# Fitting an antibody to a Roadblock/LC7 domain

The site on this Roadblock/LC7 domain-containing protein from Trichomonas vaginalis poses a mixed chemical problem. Nonpolar side chains from its strands and a helix lie among charged residues and exposed backbone groups. A binder has to cover the greasy surface while giving the polar groups partners as good as the water it displaces.

Target sequence: MSDIDAVLKNFGAQPGVIGSMVLKLNGQTVKSTFSDQETLKYAGLITEFVRKAKSSLENTLVSSPLNVIRIRSHKNEIIITPDNDYLLVVVQDASASP

Starting antibody Fv: VH: EVQLQQSGPELVRPGASMKISCKASGYTFTNYRMNWVKQSHGKNLEWIGLIHSNGYGISYNQKFKGKATLTVDKSSSTAYMELLSLTSEDSAVYYCARESVSFEGWRRLDYWGQGTTLTVSS VL: QAVVTQESALTTSPGETVTLTCRSSTGAVADRYWVNWVQEKPDHLFTGLIGGDNNRIPGVPARFSGSLIGDKAALTITGAQTEDEAIYFCALVYKGRAVFGGGTKLTVL

Folding the sequences together gives this model.
Amino acid sequence: MSDIDAVLKNFGAQPGVIGSMVLKLNGQTVKSTFSDQETLKYAGLITEFVRKAKSSLENTLVSSPLNVIRIRSHKNEIIITPDNDYLLVVVQDASASP
Amino acid sequence: EVQLQQSGPELVRPGASMKISCKASGYTFTNYRMNWVKQSHGKNLEWIGLIHSNGYGISYNQKFKGKATLTVDKSSSTAYMELLSLTSEDSAVYYCARESVSFEGWRRLDYWGQGTTLTVSS
Amino acid sequence: QAVVTQESALTTSPGETVTLTCRSSTGAVADRYWVNWVQEKPDHLFTGLIGGDNNRIPGVPARFSGSLIGDKAALTITGAQTEDEAIYFCALVYKGRAVFGGGTKLTVL
Repeated sequence: MSDIDAVLKNFGAQPGVIGSMVLKLNGQTVKSTFSDQETLKYAGLITEFVRKAKSSLENTLVSSPLNVIRIRSHKNEIIITPDNDYLLVVVQDASASP
Repeated sequence: EVQLQQSGPELVRPGASMKISCKASGYTFTNYRMNWVKQSHGKNLEWIGLIHSNGYGISYNQKFKGKATLTVDKSSSTAYMELLSLTSEDSAVYYCARESVSFEGWRRLDYWGQGTTLTVSS
Repeated sequence: QAVVTQESALTTSPGETVTLTCRSSTGAVADRYWVNWVQEKPDHLFTGLIGGDNNRIPGVPARFSGSLIGDKAALTITGAQTEDEAIYFCALVYKGRAVFGGGTKLTVL
């Protein structure tokens, strides 16, 4: 738990980060900086999206693991990093581009 | 019902320090950010900074670094702003304002405290 | 940094539609800013109206709407009421910071 708290604290210190969450692949929330209502709403949507993305890539790509999903919109960006049974989800301002 | 109750008006001497409280009720305190805003005579608003009430992040307007310090007490659902080395230019009304954020990336300043008048007199 | 500009004052009548605008010295508001609108009534009574450019805060009357028009943000009051007489501030949020405009005094006569 302290490792997850430290990760979220480090992201929260970055000026362009809007929020972050750690999810299990089954959609269960481990930790979130968003409200409970927003967390519940998007935990299910994000985990479903990741499952579809993994399936699609495995069906069309030879044995390559999915390392990161980056969704860029007009003003923001969602970065999803799978790590074993967990997903690290970061929402940040688009102008904080990589 | 969401309420932000600030501490009462203060009259302080130059050079002193002053701590303003903002007690939140009606919602889960640790799920939201708290902004602090200065309103000078002439009605202008200046953003001072924000603190996430769960302890994950503080951001300051560069102008107020060294002047303002933001803290929270989760057990009492209270946000604090301390102003240091007060001068007459610090005389103003200070507000706390709750910020909700969206996973979609937007931010809303939805509920405001009643304001705390600070007068720094010679 | 950015200078946020609003009309200093506007006058309207009950039942009329009035639009307040907000612009940034650093470019089009839509390109990087999330817009908030806040109402100030006497005695320093601040109420959030709109956040996230156009998301009405719960409990705010439907006559208030937010939009992005050209390079500016706009707050539109459709069918203004006498109780809408107030000062309206926009706040532009960028990289975790907020900058307020100077406020528009709306008079409803």

All the structures and binding effects described here come from a prediction model, and none from the laboratory. Numbering runs sequentially along each chain rather than following an antibody scheme. Binder residues are marked heavy-chain or light-chain, and unmarked residues belong to the target. Each mutant is built from and compared with the working design, the best one so far.

## The polar rim

Is the predicted effect of heavy-chain tyrosine 56 to lysine, with light-chain lysine 95 to threonine, enhancing, neutral or detrimental?

Prediction: Detrimental. In CDR-H2, heavy-chain Tyr56 hydrogen-bonds to Asp5 and rests against Leu8, Lys9, Lys31 and Thr33, whereas lysine finds no steady partner. Light-chain Thr95 retains a hydrogen bond to Asp93. The lost ring is the likelier cause, though the pairing leaves that unproven.

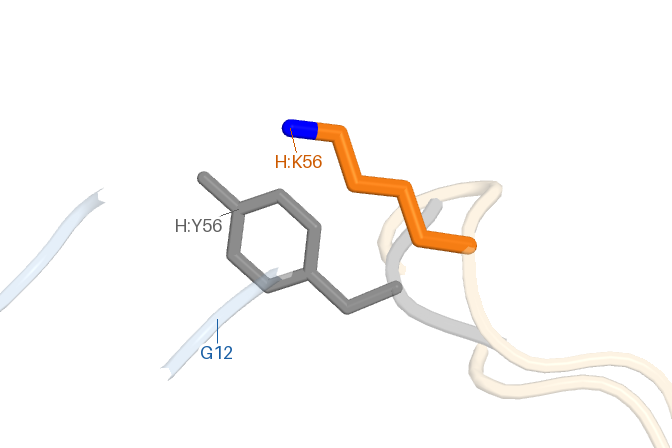
Heavy-chain tyrosine 56 to lysine near Gly12, with the old binder laid onto the new pose, the old side chain gray, the new one orange and the target blue. The close-ups each come from a single predicted structure, whose polar contacts are dashed; the text counts only contacts that most of the models share.

How would modelled binding shift with light-chain glycine 96 to lysine?

Prediction: It would probably not shift. This CDR-L3 position trades a backbone hydrogen bond with Pro15 for bonds to the backbone of Gly12 and Gln14. The exchange appears roughly even, and the edit is not kept.

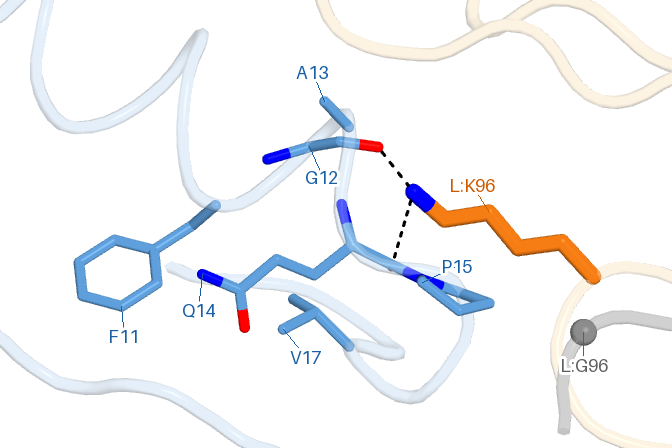
Light-chain glycine 96 to lysine beside Gly12, Gln14 and Pro15.

Does heavy-chain arginine 107 to lysine, with light-chain alanine 30 to glutamine, bring stronger predicted binding?

Prediction: No; it about matches the working design, which stays. Heavy-chain Lys107 packs against Ile18 and forms a salt bridge with Asp93, both only grazed by arginine. In CDR-L1, light-chain Gln30 loses alanine's backbone bond to His74. Gain and loss may cancel.

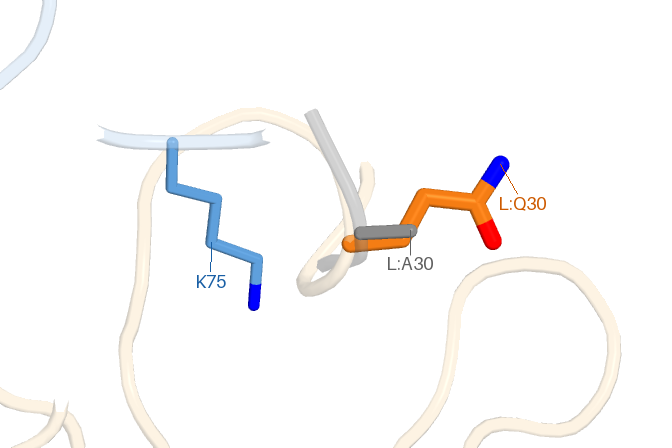
Light-chain alanine 30 to glutamine beside Lys75.

## Around Phe34 and Ser35

For expected binding, is heavy-chain asparagine 31 to glycine an improvement or a regression?

Prediction: An improvement, and the edit is kept. The CDR-H1 asparagine touches Ser35 and hydrogen-bonds to Asp36. Glycine instead bonds backbone to backbone with Ser35, and heavy-chain Tyr32 settles against that serine, although light-chain Gly96 loses its bond to Pro15. A small, flexible residue plausibly lets the two backbones meet.

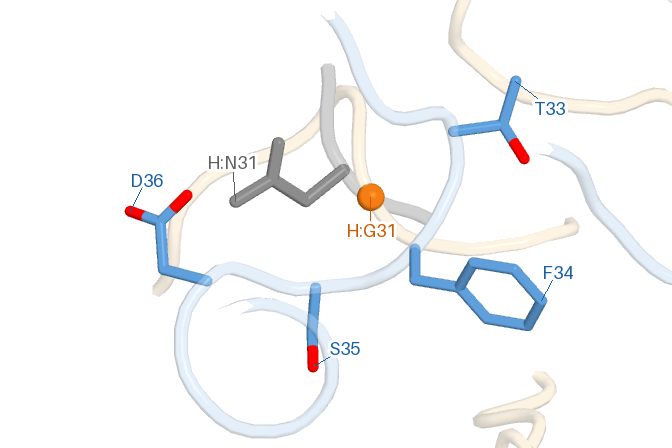
Heavy-chain asparagine 31 to glycine beside Phe34, Ser35 and Asp36.

Classify the modelled effect of heavy-chain valine 101 to threonine with light-chain glycine 96 to lysine: enhancing, neutral or detrimental?

Prediction: Enhancing, and both edits carry forward. In CDR-H3, threonine keeps valine's contact with Phe34 but gives up Ile18. Light-chain Lys96 bonds to the backbone of Gly12 and Gln14, where glycine by now only brushes Asp93. Heavy-chain Arg33 also gains a bond to the Ile18 backbone. Lysine was neutral alone, but in a different background, so neither edit can claim the credit.

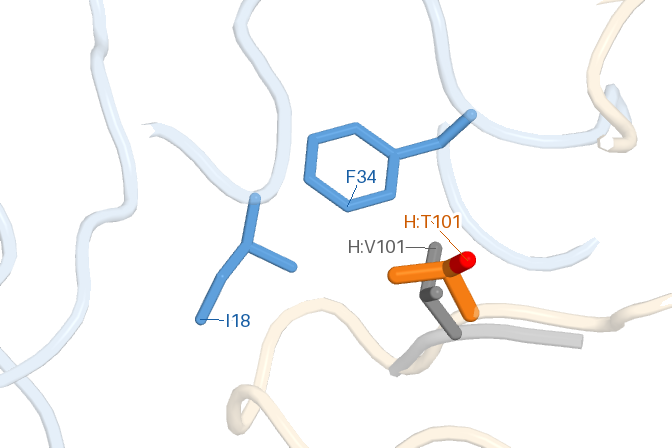
Heavy-chain valine 101 to threonine beside Ile18 and Phe34.

What would heavy-chain glycine 31 to proline do to predicted binding?

Prediction: It would likely weaken sharply. The backbone bond to Ser35 disappears, heavy-chain Tyr32 leaves Ser35, and heavy-chain His52 leaves Thr33. Proline has no backbone NH and restricts the loop's shape, and either property could spoil this close approach.

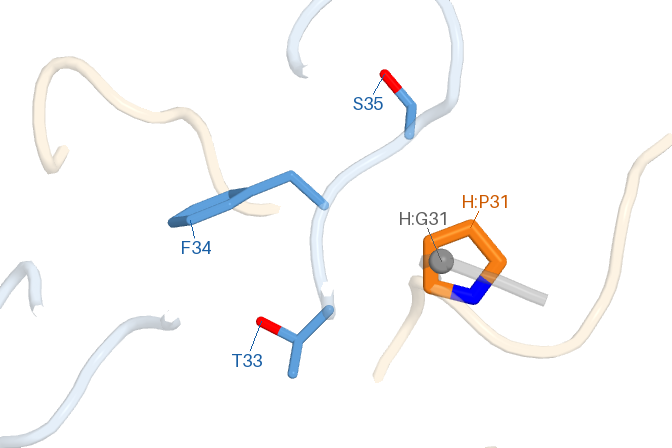
Heavy-chain glycine 31 to proline beside Thr33, Phe34 and Ser35.

## The nonpolar patch and its flanks

Do heavy-chain tyrosine 56 to phenylalanine and phenylalanine 103 to histidine together strengthen modelled binding?

Prediction: No, it weakens greatly, and the model cannot place the antibody reliably. In the working design, heavy-chain Phe103 of CDR-H3 nestles among Met21, Phe34, Tyr42, Ile46, Ile78, Val89 and Val91. Polar histidine probably suits that patch poorly, but the hydroxyl that bonds to Asp5 is removed too.

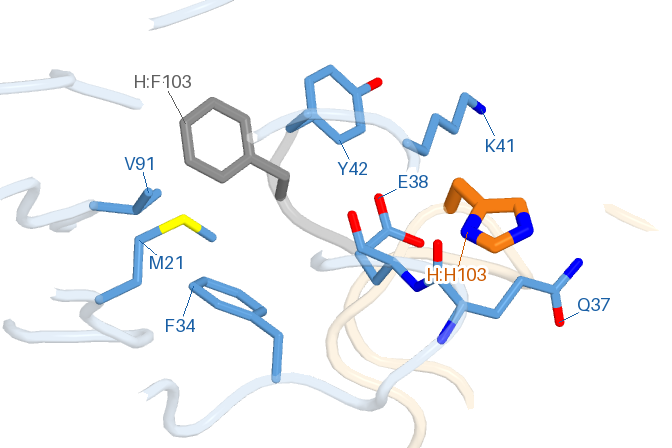
Heavy-chain phenylalanine 103 to histidine, laid onto the earlier pose among Met21, Phe34, Tyr42 and Val91.

Is heavy-chain phenylalanine 103 to glycine an improvement or a regression in expected binding?

Prediction: A large regression, with no trustworthy pose. Glycine offers nothing to cover the surface that the ring buries. Because this edit comes alone, it suggests that a side chain here anchors the interface.

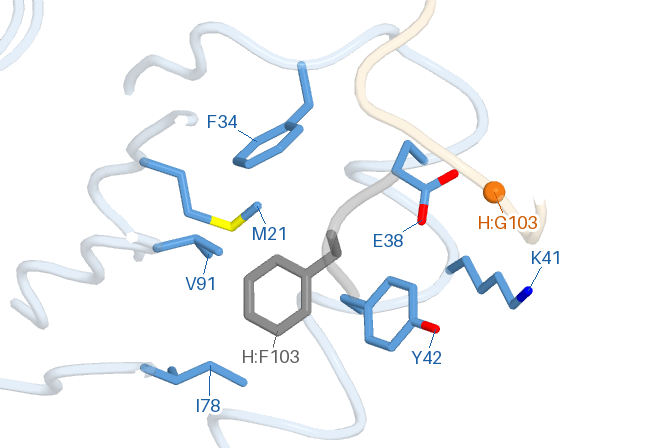
Heavy-chain phenylalanine 103 to glycine, laid onto the earlier pose among Met21, Phe34, Tyr42 and Ile78.

Is heavy-chain glycine 31 to asparagine, with light-chain tryptophan 34 to tyrosine, predicted to be enhancing, neutral or detrimental?

Prediction: Strongly detrimental. Asparagine regains its contacts with Ser35 and Asp36 at the cost of the backbone bond, while tyrosine lies against Lys75 as tryptophan does. Heavy-chain Thr101 also loses Phe34. Undoing an earlier gain plausibly hurts, but the smaller ring may contribute.

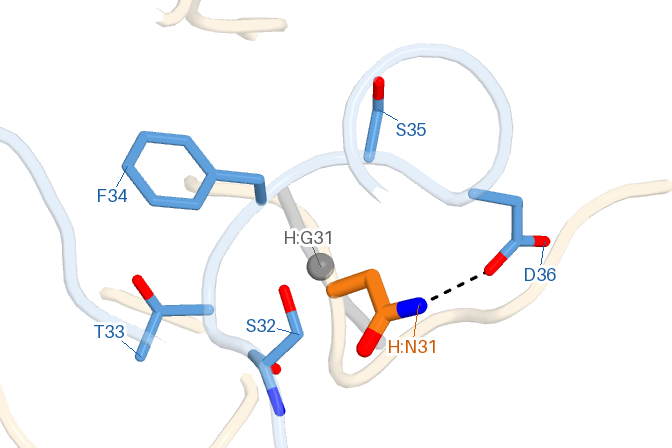
Heavy-chain glycine 31 to asparagine beside Phe34, Ser35 and Asp36.

How would computed binding respond to heavy-chain glycine 105 to proline with light-chain lysine 96 to methionine?

Prediction: It would likely fall steeply, and no dependable pose emerges. Heavy-chain Gly105 only skims Ile18, Asn76 and Val91, but proline could distort CDR-H3. Methionine lacks the amine that lysine can offer the backbone of Gly12 and Gln14. Either edit might be responsible.

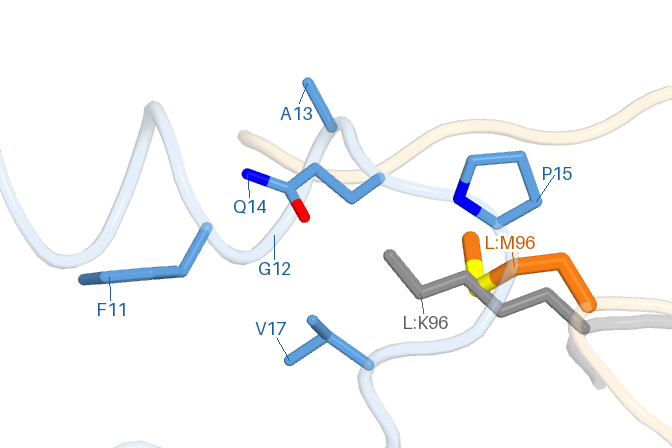
Light-chain lysine 96 to methionine, laid onto the earlier pose near Gly12, Gln14 and Pro15.

Do heavy-chain tyrosine 56 to glycine and glycine 105 to tyrosine yield stronger predicted binding?

Prediction: No, it becomes far weaker, and the placement is uncertain. One edit strips away the ring lying against Asp5, Leu8 and Lys9, while the other adds bulk to CDR-H3 where there may be little room. Their effects cannot be separated.

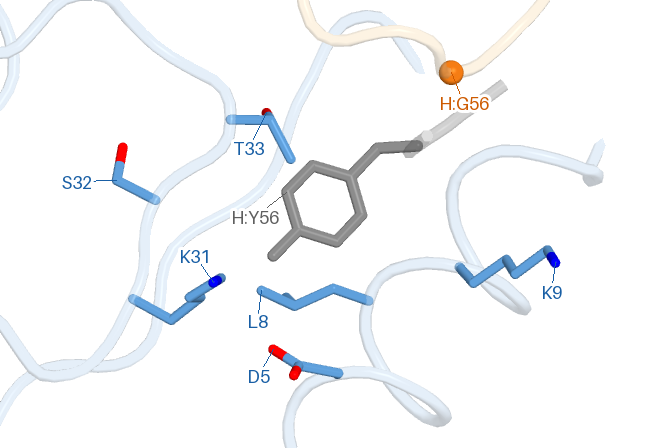
Heavy-chain tyrosine 56 to glycine near Asp5, Leu8, Lys9 and Thr33.

In modelled binding, are heavy-chain threonine 28 to isoleucine and phenylalanine 103 to leucine together an improvement or a regression?

Prediction: Neither; the mutant performs on par and is set aside. Heavy-chain residue 28 hardly reaches Asp36 in either form. Leucine keeps Met21, Phe34, Tyr42 and Val91, loses Ile46, Ile78 and Val89, and bonds through its backbone to Asn76 instead of Glu38. The patch apparently accepts a nonaromatic hydrophobe.

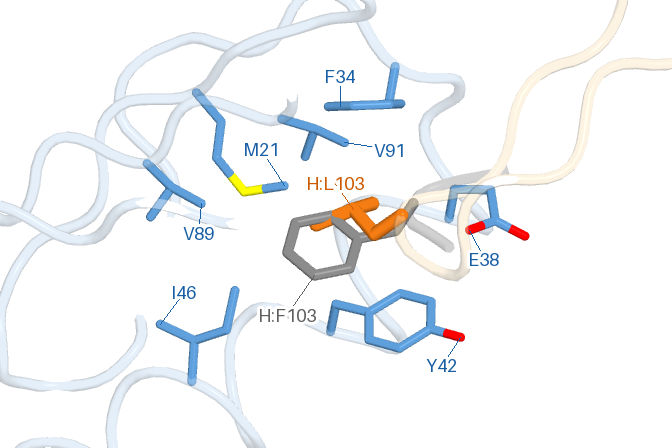
Heavy-chain phenylalanine 103 to leucine among Met21, Phe34, Tyr42 and Val91.

Classify the expected effect of heavy-chain tyrosine 56 to valine: enhancing, neutral or detrimental?

Prediction: Detrimental. Valine touches only Lys9, giving up the Asp5 hydrogen bond and the packing against Leu8 and Thr33. It seems too short to span this helix surface, and it has no polar tip.

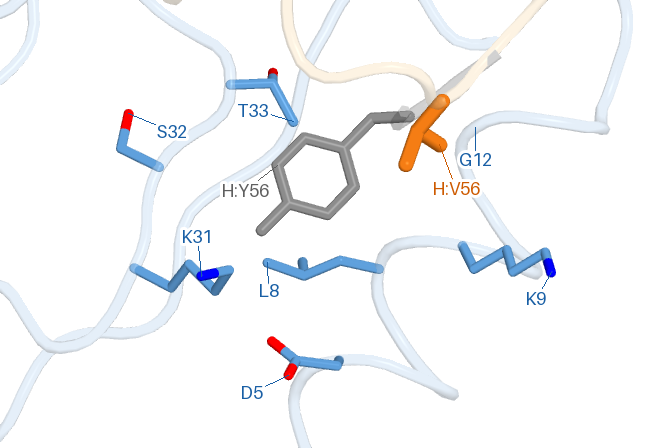
Heavy-chain tyrosine 56 to valine near Asp5, Leu8, Lys9 and Thr33.

How would predicted binding change with heavy-chain glycine 105 to phenylalanine?

Prediction: It would probably weaken greatly. The ring packs against Asn76 and Ile78, and heavy-chain Glu104 gains a salt bridge to Lys41 while losing its backbone bond to Asn76. These contacts do not account for so large a drop. The loop may depend on glycine's small size or backbone freedom.

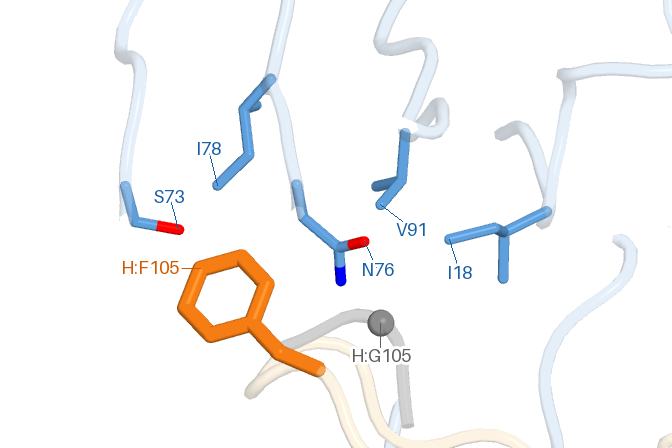
Heavy-chain glycine 105 to phenylalanine beside Ile18, Asn76 and Ile78.

Do heavy-chain phenylalanine 103 to isoleucine and arginine 107 to glutamine bring stronger modelled binding?

Prediction: Yes, and both edits enter the working design. Isoleucine covers less than the ring but retains Met21, Phe34, Tyr42 and the backbone bond to Glu38. Glutamine lies against Ile18, where arginine by now has no lasting contact. Nearby, heavy-chain Ser102 bonds to Glu38, heavy-chain Thr101 meets Ile18 and heavy-chain Glu104 packs against Tyr42. The whole loop may sit better, though neither edit is tested alone.

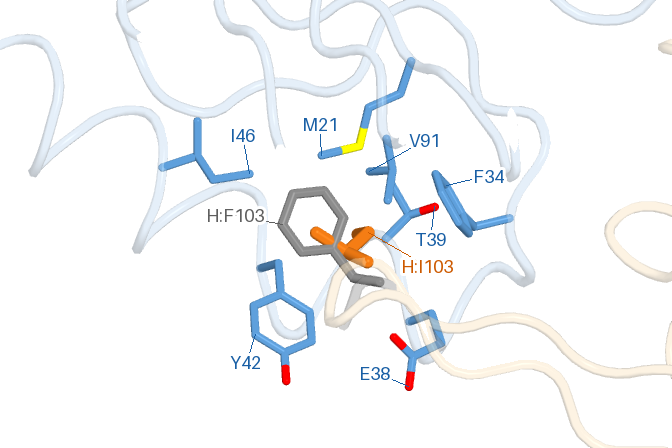
Heavy-chain phenylalanine 103 to isoleucine among Met21, Phe34, Glu38 and Tyr42.

## The Ile18 strand and the Asp5 helix

Is heavy-chain arginine 33 to isoleucine an improvement or a regression in predicted binding?

Prediction: A regression. The CDR-H1 arginine hydrogen-bonds to the backbone of Val17 and Ile18 and packs against Ile18. Isoleucine holds no steady contact, and heavy-chain Ser102 loses Glu38. Despite its greasy side chains, this stretch seems to call for a long hydrogen-bond donor.

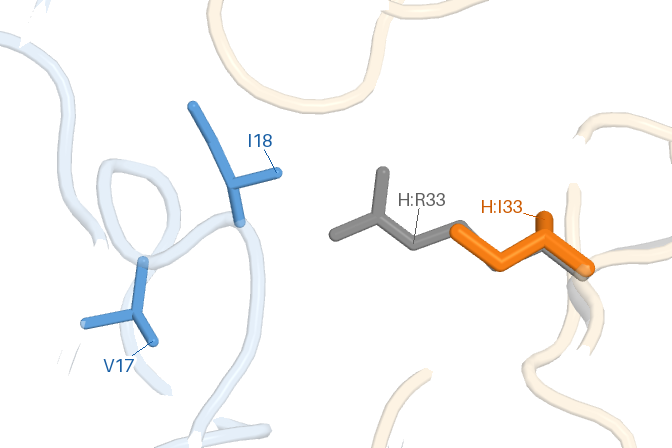
Heavy-chain arginine 33 to isoleucine beside Val17 and Ile18.

Is the computed effect of heavy-chain glycine 105 to leucine, with light-chain tyrosine 33 to serine, enhancing, neutral or detrimental?

Prediction: Strongly detrimental. Leucine finds no stable partner, heavy-chain Arg33 loses its bond to Ile18, and heavy-chain Thr101 loses Phe34. Serine preserves tyrosine's backbone bond to Lys75. Replacing the glycine is the likelier cause, in line with the other mutants there, but serine may share the blame.

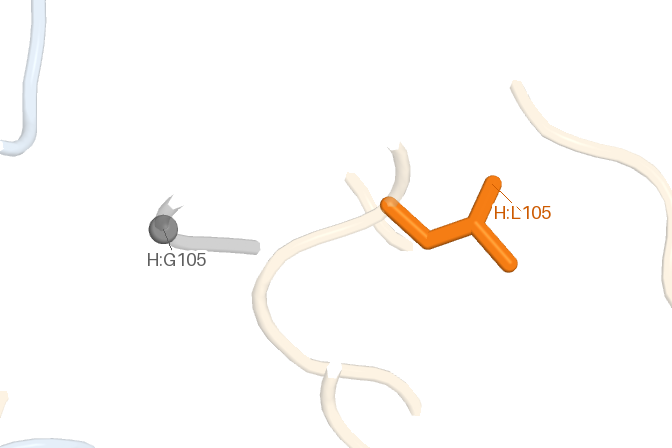
Heavy-chain glycine 105 to leucine, with the old binder laid onto the new pose and no target residue near enough to draw.

How would expected binding shift with heavy-chain tyrosine 56 to phenylalanine?

Prediction: It would likely weaken. The ring stays against Leu8 and Lys9, but the Asp5 hydrogen bond goes, along with packing against Asp5, Lys31 and Thr33. Only a hydroxyl is removed, so that group probably both bonds and positions the ring.

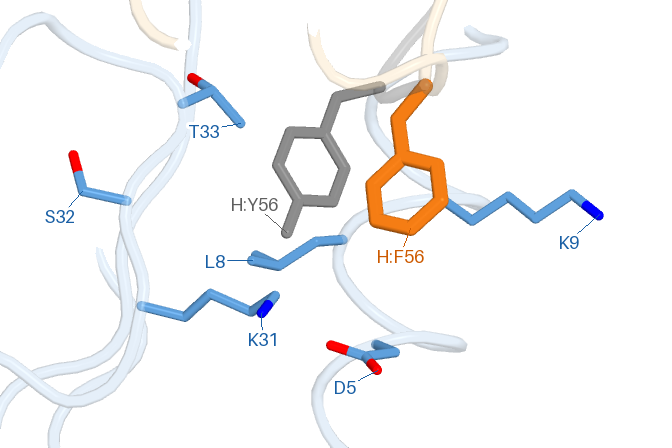
Heavy-chain tyrosine 56 to phenylalanine near Asp5, Leu8, Lys9 and Lys31.

## What the target wants

The best design carries heavy-chain Gly31, Thr101, Ile103 and Gln107, plus light-chain Lys96. It is predicted to bind far better than the starting antibody, with a confidently modelled interface.

Final sequence: VH: EVQLQQSGPELVRPGASMKISCKASGYTFTGYRMNWVKQSHGKNLEWIGLIHSNGYGISYNQKFKGKATLTVDKSSSTAYMELLSLTSEDSAVYYCARESTSIEGWQRLDYWGQGTTLTVSS VL: QAVVTQESALTTSPGETVTLTCRSSTGAVADRYWVNWVQEKPDHLFTGLIGGDNNRIPGVPARFSGSLIGDKAALTITGAQTEDEAIYFCALVYKKRAVFGGGTKLTVL

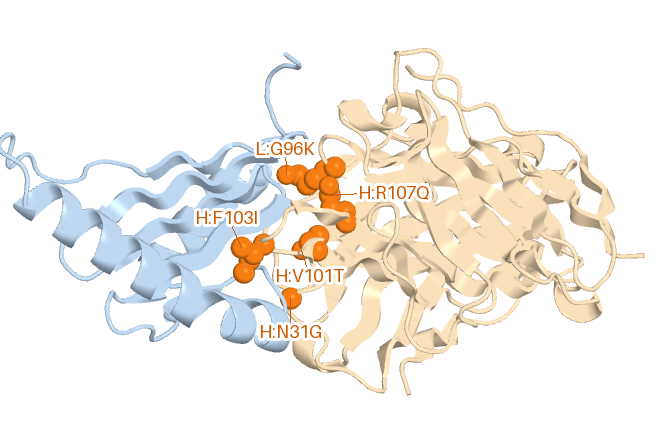
The whole final complex, with the target pale blue, the binder pale orange and side chains that differ from the start as orange spheres.

The predictions favor a sizeable hydrophobe at heavy-chain 103 against Met21, Phe34 and Tyr42, and it need not be aromatic. They favor tyrosine at heavy-chain 56, with its ring on the helix and its hydroxyl at Asp5, and arginine at heavy-chain 33 to reach the backbone of Val17 and Ile18. Glycine is preferred at heavy-chain 31, where it meets Ser35, and at heavy-chain 105, where every replacement tried belongs to a much poorer mutant.

Support is less direct for threonine at heavy-chain 101 and glutamine at heavy-chain 107 beside Ile18, and for lysine at light-chain 96 facing the backbone around Gly12 and Gln14, since each helps only as part of a pair. The predictions argue against emptying the nonpolar patch, putting proline or bulk in place of those two glycines, and trading the polar tips of heavy-chain Arg33 and Tyr56 for plain hydrocarbon.